User: The target is the heme utilization cytosolic carrier protein HutX from Oceanospirillaceae.

Target sequence: MTTPALPSDQVEPLLKALSQWHYCTVIVLHGGCVFEFKGPFPAGSFSHGYYNLNSHGKGFEGHLNLATIKQVSFQDKPHRGKESYAFVFEDEQGAAIFKVFVGRDTDGKLLDNQVEQFKAIQQHLRVNNSDGTES

Starting minibinder: MSESERELERLFRQVARTRAQRARLASYLGFAREIRRMRRRGASPEAIAILLIFLITEAREALAGLGELGRRIEAVLRRIVEE

Predicted structure:
Amino acid sequence: MTTPALPSDQVEPLLKALSQWHYCTVIVLHGGCVFEFKGPFPAGSFSHGYYNLNSHGKGFEGHLNLATIKQVSFQDKPHRGKESYAFVFEDEQGAAIFKVFVGRDTDGKLLDNQVEQFKAIQQHLRVNNSDGTES
Amino acid sequence: MSESERELERLFRQVARTRAQRARLASYLGFAREIRRMRRRGASPEAIAILLIFLITEAREALAGLGELGRRIEAVLRRIVEE
């Protein structure tokens, strides 16, 4: 039914790859509050267990404790009536820490390259899990 | 610097005329080097596949109008990631 989540050793590679997304929406969830950032996904560097997002003041920044991000799930349900795709970075209990949505152009259409990338990763994980014989 | 990386830089000089084109092609080399580093550190094939998917999809789109030269660039990028 659903795609298995990406395990924790794939979080940092995904964050590095996302630096190519020149426009996306990042949703941060905390204490019933939702913060929404629109723009390029920041480049980052790994240091002492943190992935450090640095946009040089041109977007959001942060320090992601990789020890707390246990998996990444795929969200591909409509959002507010529109086709939508998001990587959901989850804690040990499976609760969303933050989400990264495929971006949209000025006409509100999903960016085709980002959709392709999202689906290619999702499909790669499904093939490996459904075979179960890849030893 | 490897021979594959030198070949890539020679090919880039044939196609990159603007600062933006040069920056884009340099980012592809950076991704390829990162994938190679991950492979050498023993990262899982699944983790490597994420970066590889992004590199291939970005390169194909950017190189689509370059014909044979674009195909050569993609082939060299794939070779670098396997070193």

Model: All structures and binding effects discussed here are model predictions, not experimental findings.

User: What happens with F54V and E61H in the binder's third helix?

Model: This candidate is predicted to bind better and becomes the working design. F54 lies against target A17, L18, W21, Q117 and I121, whereas the smaller V54 meets A17, Q20 and Q117. H61 keeps the glutamate's contact with target N113, reaches D112 and hydrogen-bonds to E116. Removing a negative charge beside those acidic residues may help, though neither replacement is tested alone.

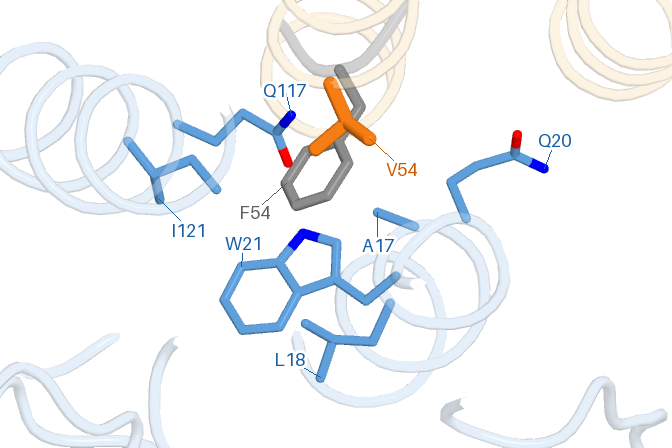
F54V with target A17, L18, Q20, W21, Q117 and I121, showing the old side chain in gray, the new one in orange and target residues in blue. Here and below, any dashes link polar atoms that lie close in one sampled model; the text counts only contacts that most of the models share.

User: What about Y28N, A47H, V54Q and T57H together?

Model: They are predicted to diminish binding greatly and are dropped. Binder Y28 has no steady contact to lose, but A47 touches target Q10 and P13, V54 sits against A17, Q20 and Q117, and T57 meets N113, E116 and Q117. The candidate has no reliable placement on the target, perhaps because larger polar side chains crowd these close contacts.

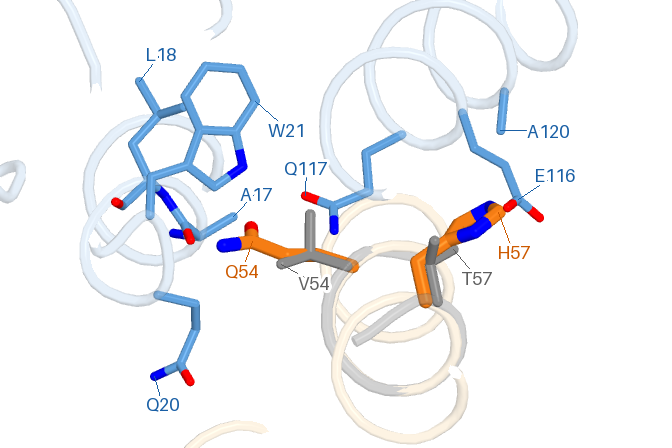
T57H and V54Q, overlaid on the earlier design's pose, with target A17, Q20, W21, E116 and Q117.

User: How does A49I with I50H fare?

Model: It is predicted to bind far worse, so the working design stands. In the third helix, A49 touches target H124 and I50 nestles among Q10, L14 and I121. The new complex is too uncertain to read contacts from. A polar histidine plausibly suits the greasy L14 and I121 poorly, but A49I may contribute.

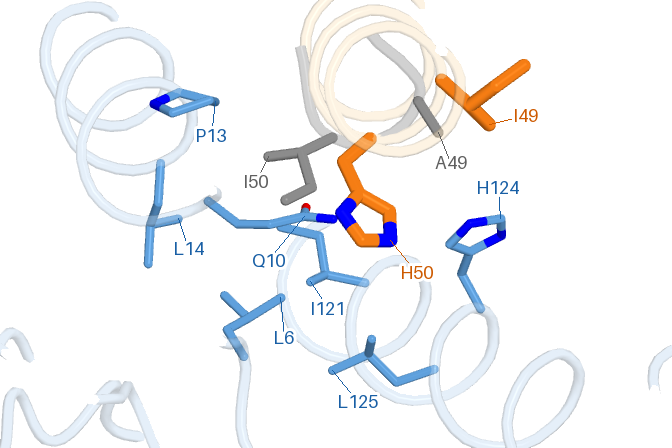
I50H and A49I near target Q10, L14, I121 and H124.

User: And R24K, in the binder's second helix?

Model: Predicted binding is essentially unchanged, and R24 stays. The arginine makes no lasting target contact here, and the lysine only grazes target H22. Exchanging positive side chains at the rim seems to matter little.

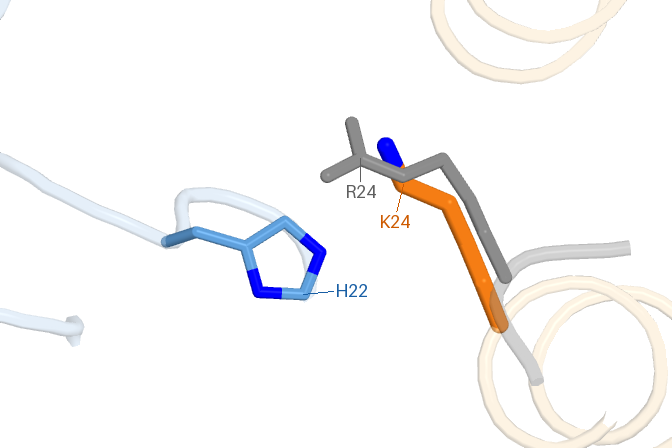
R24K beside target H22.

User: What do F31L, M38Q, A49T and V54N do?

Model: The combination is computed to be strongly unfavorable and is discarded. In the second helix, L31 and Q38 only brush target Q20 and K16, where F31 and M38 make fuller contact. T49 still meets target H124, and N54 hydrogen-bonds to Q117 and the backbone of A17. Binder E34 also loses its salt bridge to target K16. The new hydrogen bonds apparently cannot offset the losses.

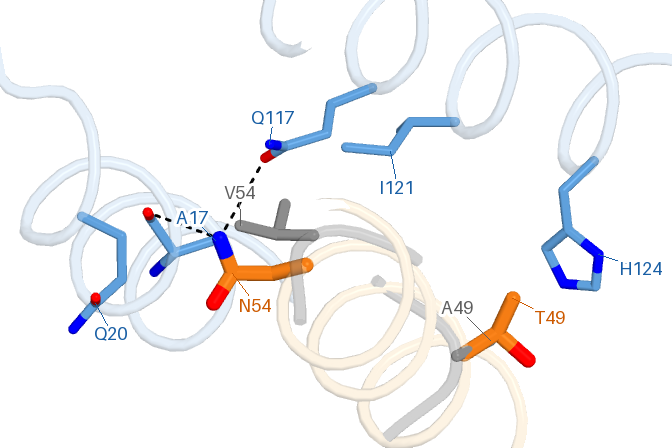
V54N and A49T with target A17, Q20, Q117, I121 and H124.

User: What about F31D alone?

Model: It is predicted to diminish binding sharply, so F31 remains. The ring rests against target Q20, which the short aspartate hardly reaches, and binder T57 loses contact with target N113. A small charged group probably cannot stand in for a broad aromatic surface.

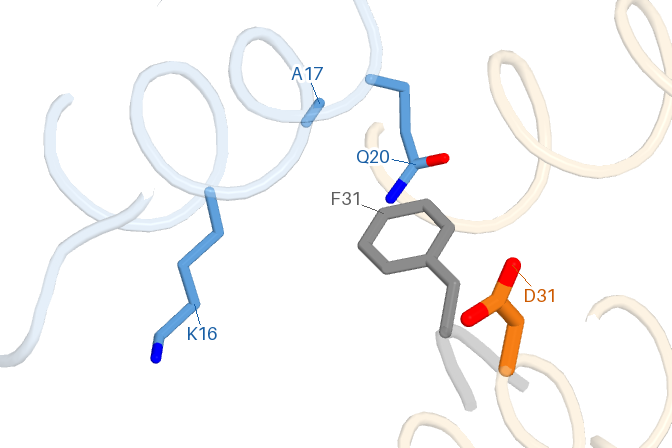
F31D near target K16, A17 and Q20.

User: How do E34M and L51F compare with the working design?

Model: This candidate is predicted to bind worse and is set aside. M34 touches target K16 but cannot form the glutamate's salt bridge. F51 meets target P13 and K16, where L51 meets K16 and A17, and binder I50 loses target Q10. Either the missing charge or the bulkier ring could be responsible.

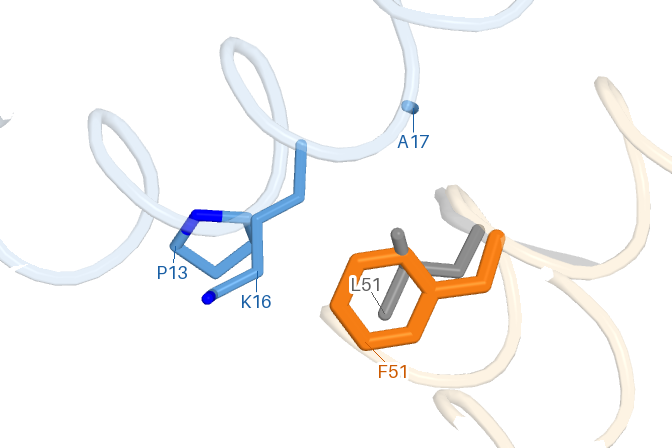
L51F with target P13, K16 and A17.

User: What comes of Y28V with A49D?

Model: The pair is computed to be about neutral and is not kept. Neither Y28 nor V28 steadily touches the target. D49 adds a hydrogen bond to target H124, which A49 simply rests against, while binder A47 loses its contacts with target Q10 and P13. Gains and losses may cancel.

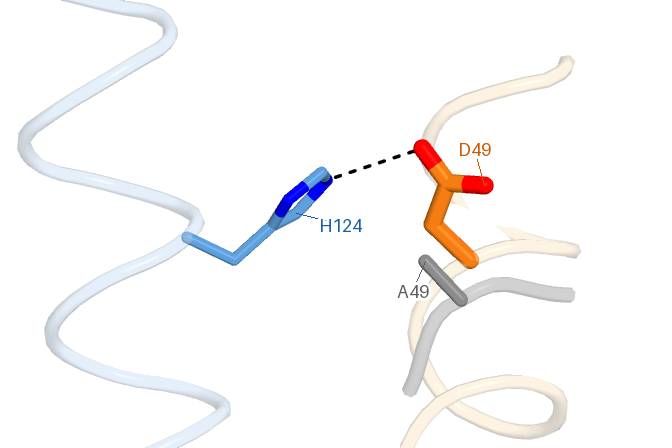
A49D beside target H124.

User: And V54Q by itself?

Model: It is computed to be highly unfavorable, and V54 is retained. Valine fits against target A17, Q20 and Q117, while the glutamine candidate finds no dependable binding position. Since the larger phenylalanine does dock, polarity seems a likelier problem than size. This replacement could also account for the earlier setback that includes it.

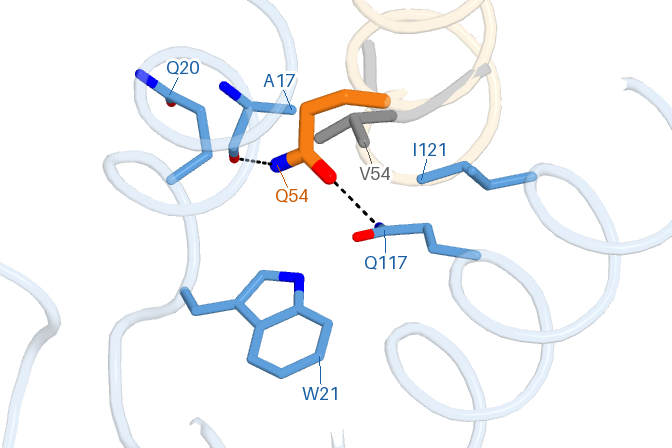
V54Q among target A17, Q20, W21, Q117 and I121.

User: What is the effect of I50A?

Model: Binding is predicted to be much worse, so I50 stays. Isoleucine reaches target Q10, L14 and I121, and with alanine the model cannot settle on a pose. A methyl group is presumably too small to cover this hydrophobic patch.

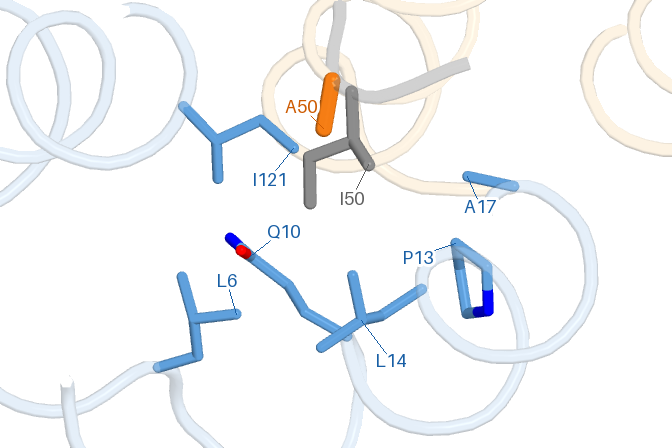
I50A with target L6, Q10, P13, L14, A17 and I121.

User: What about S27E, in the second helix?

Model: It is predicted to boost binding and joins the working design. Serine makes no steady target contact, but the longer glutamate hydrogen-bonds to H22 in a target loop. Binder R24 now rests against H22 too, so the gain probably comes from extending the interface to this loop.

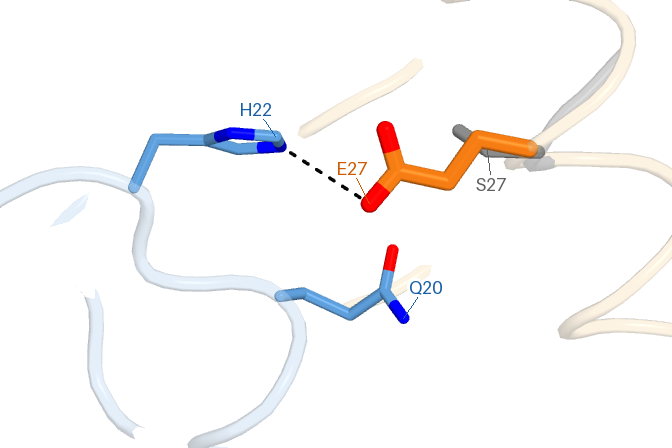
S27E near target Q20 and H22.

User: How does the combination Y28L, A49R, I50V and L51M do?

Model: It is computed to be favorable, and all four replacements carry forward. L28, like the tyrosine, only skims target Q20, and R49 keeps the contact with H124. V50 gives up target Q10 but holds L14 and I121, while M51 trades A17 for P13 and keeps K16. Binder R24 gains a hydrogen bond to target Q20, although binder R60 loses a salt bridge to E116. Credit cannot be divided, but valine seems large enough at position 50.

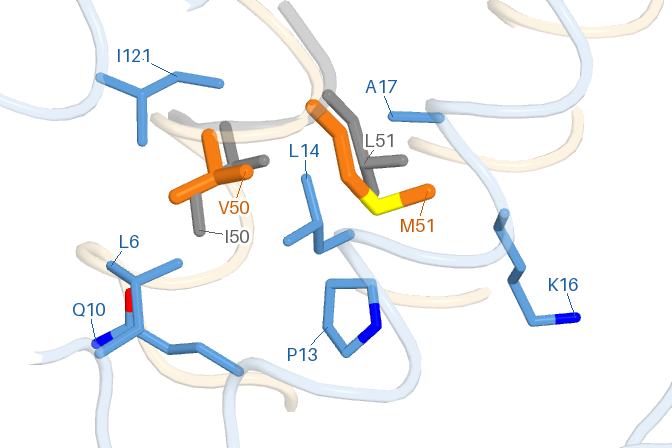
I50V and L51M with target Q10, P13, L14, K16, A17 and I121.

User: What happens with E46D and A47L, early in the third helix?

Model: They are predicted to diminish binding substantially and are left out. E46 lightly brushes target Q10, H124 and N128, whereas D46 makes a backbone hydrogen bond to Q10. L47 touches target D9 in place of the alanine's P13. This end of the helix may sit less well, but the contacts do not clearly explain so large a drop.

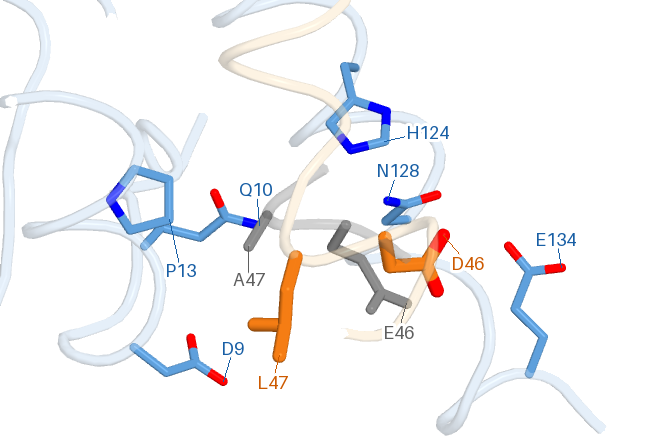
A47L and E46D near target D9, Q10, P13, H124 and N128.

User: And L28Y with I53Y?

Model: That candidate is predicted to bind far worse, leaving the working design unchanged. Position 28 just grazes target Q20 either way. I53 lies against target A120 and I121, while Y53 leaves I121 and meets E116, Q117 and A120. Binder V50 loses target L14, and binder R24 and E27 lose Q20. Earlier working designs tolerate Y28, so the bulky Y53 is the likelier cause.

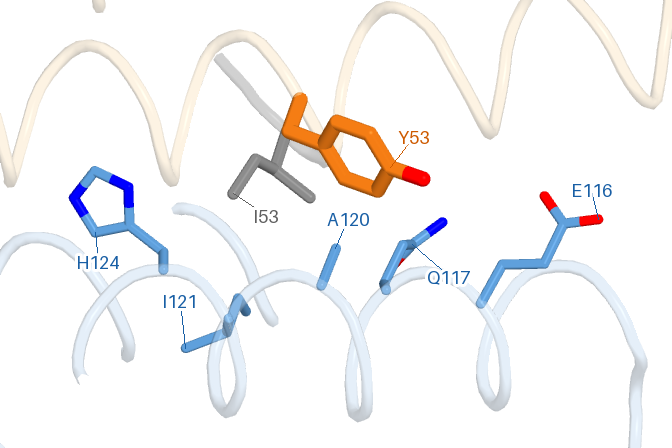
I53Y with target E116, Q117, A120, I121 and H124.

User: What do E34V and A47M do?

Model: They leave predicted binding about the same and are not adopted. V34 gives up the salt bridge and scarcely reaches target K16. M47 keeps the alanine's contact with target P13 and adds Q10. These effects may offset each other, but the salt bridge appears dispensable here, and position 47 can take a longer side chain.

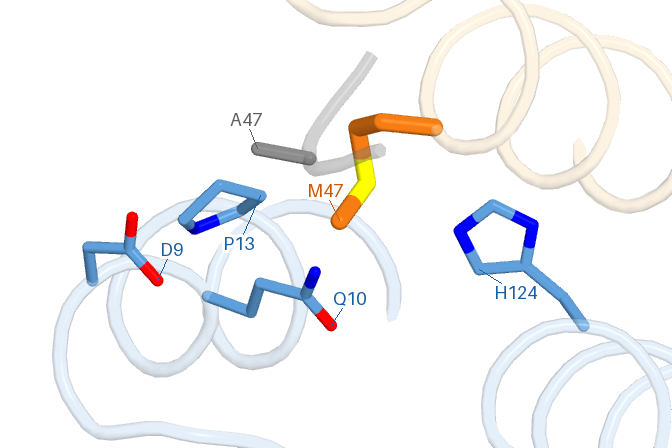
A47M near target D9, Q10, P13 and H124.

User: How about M38F with E46G?

Model: The pair is predicted to boost binding and enters the working design. F38 covers the same target E12, P13 and K16 as the methionine, perhaps more snugly with its flat ring. G46, like the glutamate, has only marginal contact. Binder loop residue S44 gains a hydrogen bond to target D9, and binder I53 reaches Q117. Losing a negative charge near D9 might also help, though the two effects are not separated.

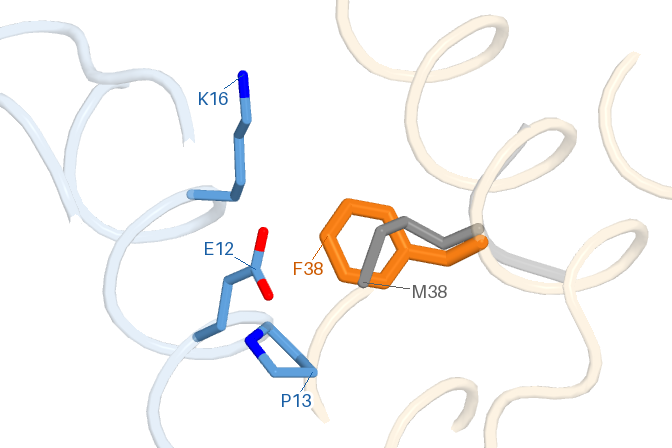
M38F against target E12, P13 and K16.

User: What does F31Y do?

Model: It is computed to be roughly neutral, so F31 is kept. Both rings lie against target A17 and Q20. The aromatic surface seems to be what counts, with the hydroxyl adding little.

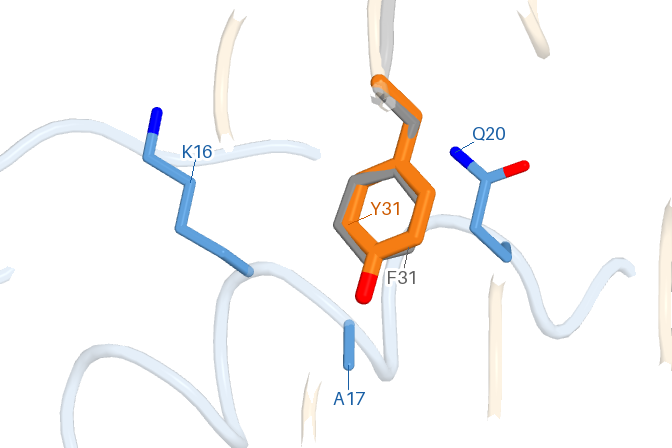
F31Y with target K16, A17 and Q20.

User: And E58K, in the third helix?

Model: It is computed to be unfavorable and is not carried forward. E58 hydrogen-bonds to target N113 and Q117, while K58 bonds instead to the side chain and backbone of Q20. Binder R24 and E27 lose their Q20 contacts, so lysine probably displaces useful partners as well as giving up the glutamate's bonds.

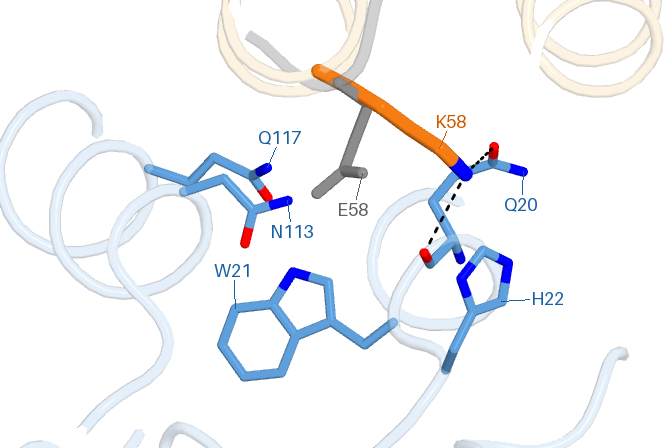
E58K among target Q20, W21, H22, N113 and Q117.

User: Which design is best overall?

Model: The working design carrying S27E, Y28L, M38F, E46G, A49R, I50V, L51M, F54V and E61H. It is predicted to bind far better than the start, and its interface is modelled with confidence.

Final sequence: MSESERELERLFRQVARTRAQRARLAELLGFAREIRRFRRRGASPGAIRVMLIVLITEARHALAGLGELGRRIEAVLRRIVEE

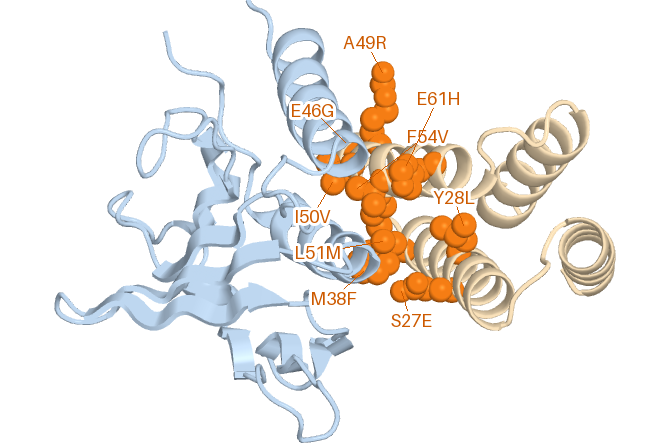
The final complex, with the target in pale blue, the binder in pale orange and side chains that differ from the start as orange spheres.

User: What does this target want from a binder?

Model: The predictions favor a nonpolar core on the binder's third helix: valine or isoleucine at 50 against target L14 and I121, isoleucine at 53 against A120 and I121, and valine at 54 against A17, Q20 and Q117. Beside it, they favor an aromatic ring at binder 31 over target A17 and Q20. The best design also covers target P13 and K16 with F38 and M51, though support for these comes only from combined replacements.

Around that core, the predictions favor polar partners, particularly glutamate at binder 27 for target H22 and at 58 for N113 and Q117. Binder position 49 accepts varied side chains beside target H124, and 28 contributes little direct contact.

They argue against alanine at binder 50, glutamine at 54, aspartate at 31 and lysine at 58. Histidine at 50, asparagine at 54, tyrosine at 53 and the pairing of D46 with L47 also look risky, on evidence from combinations alone.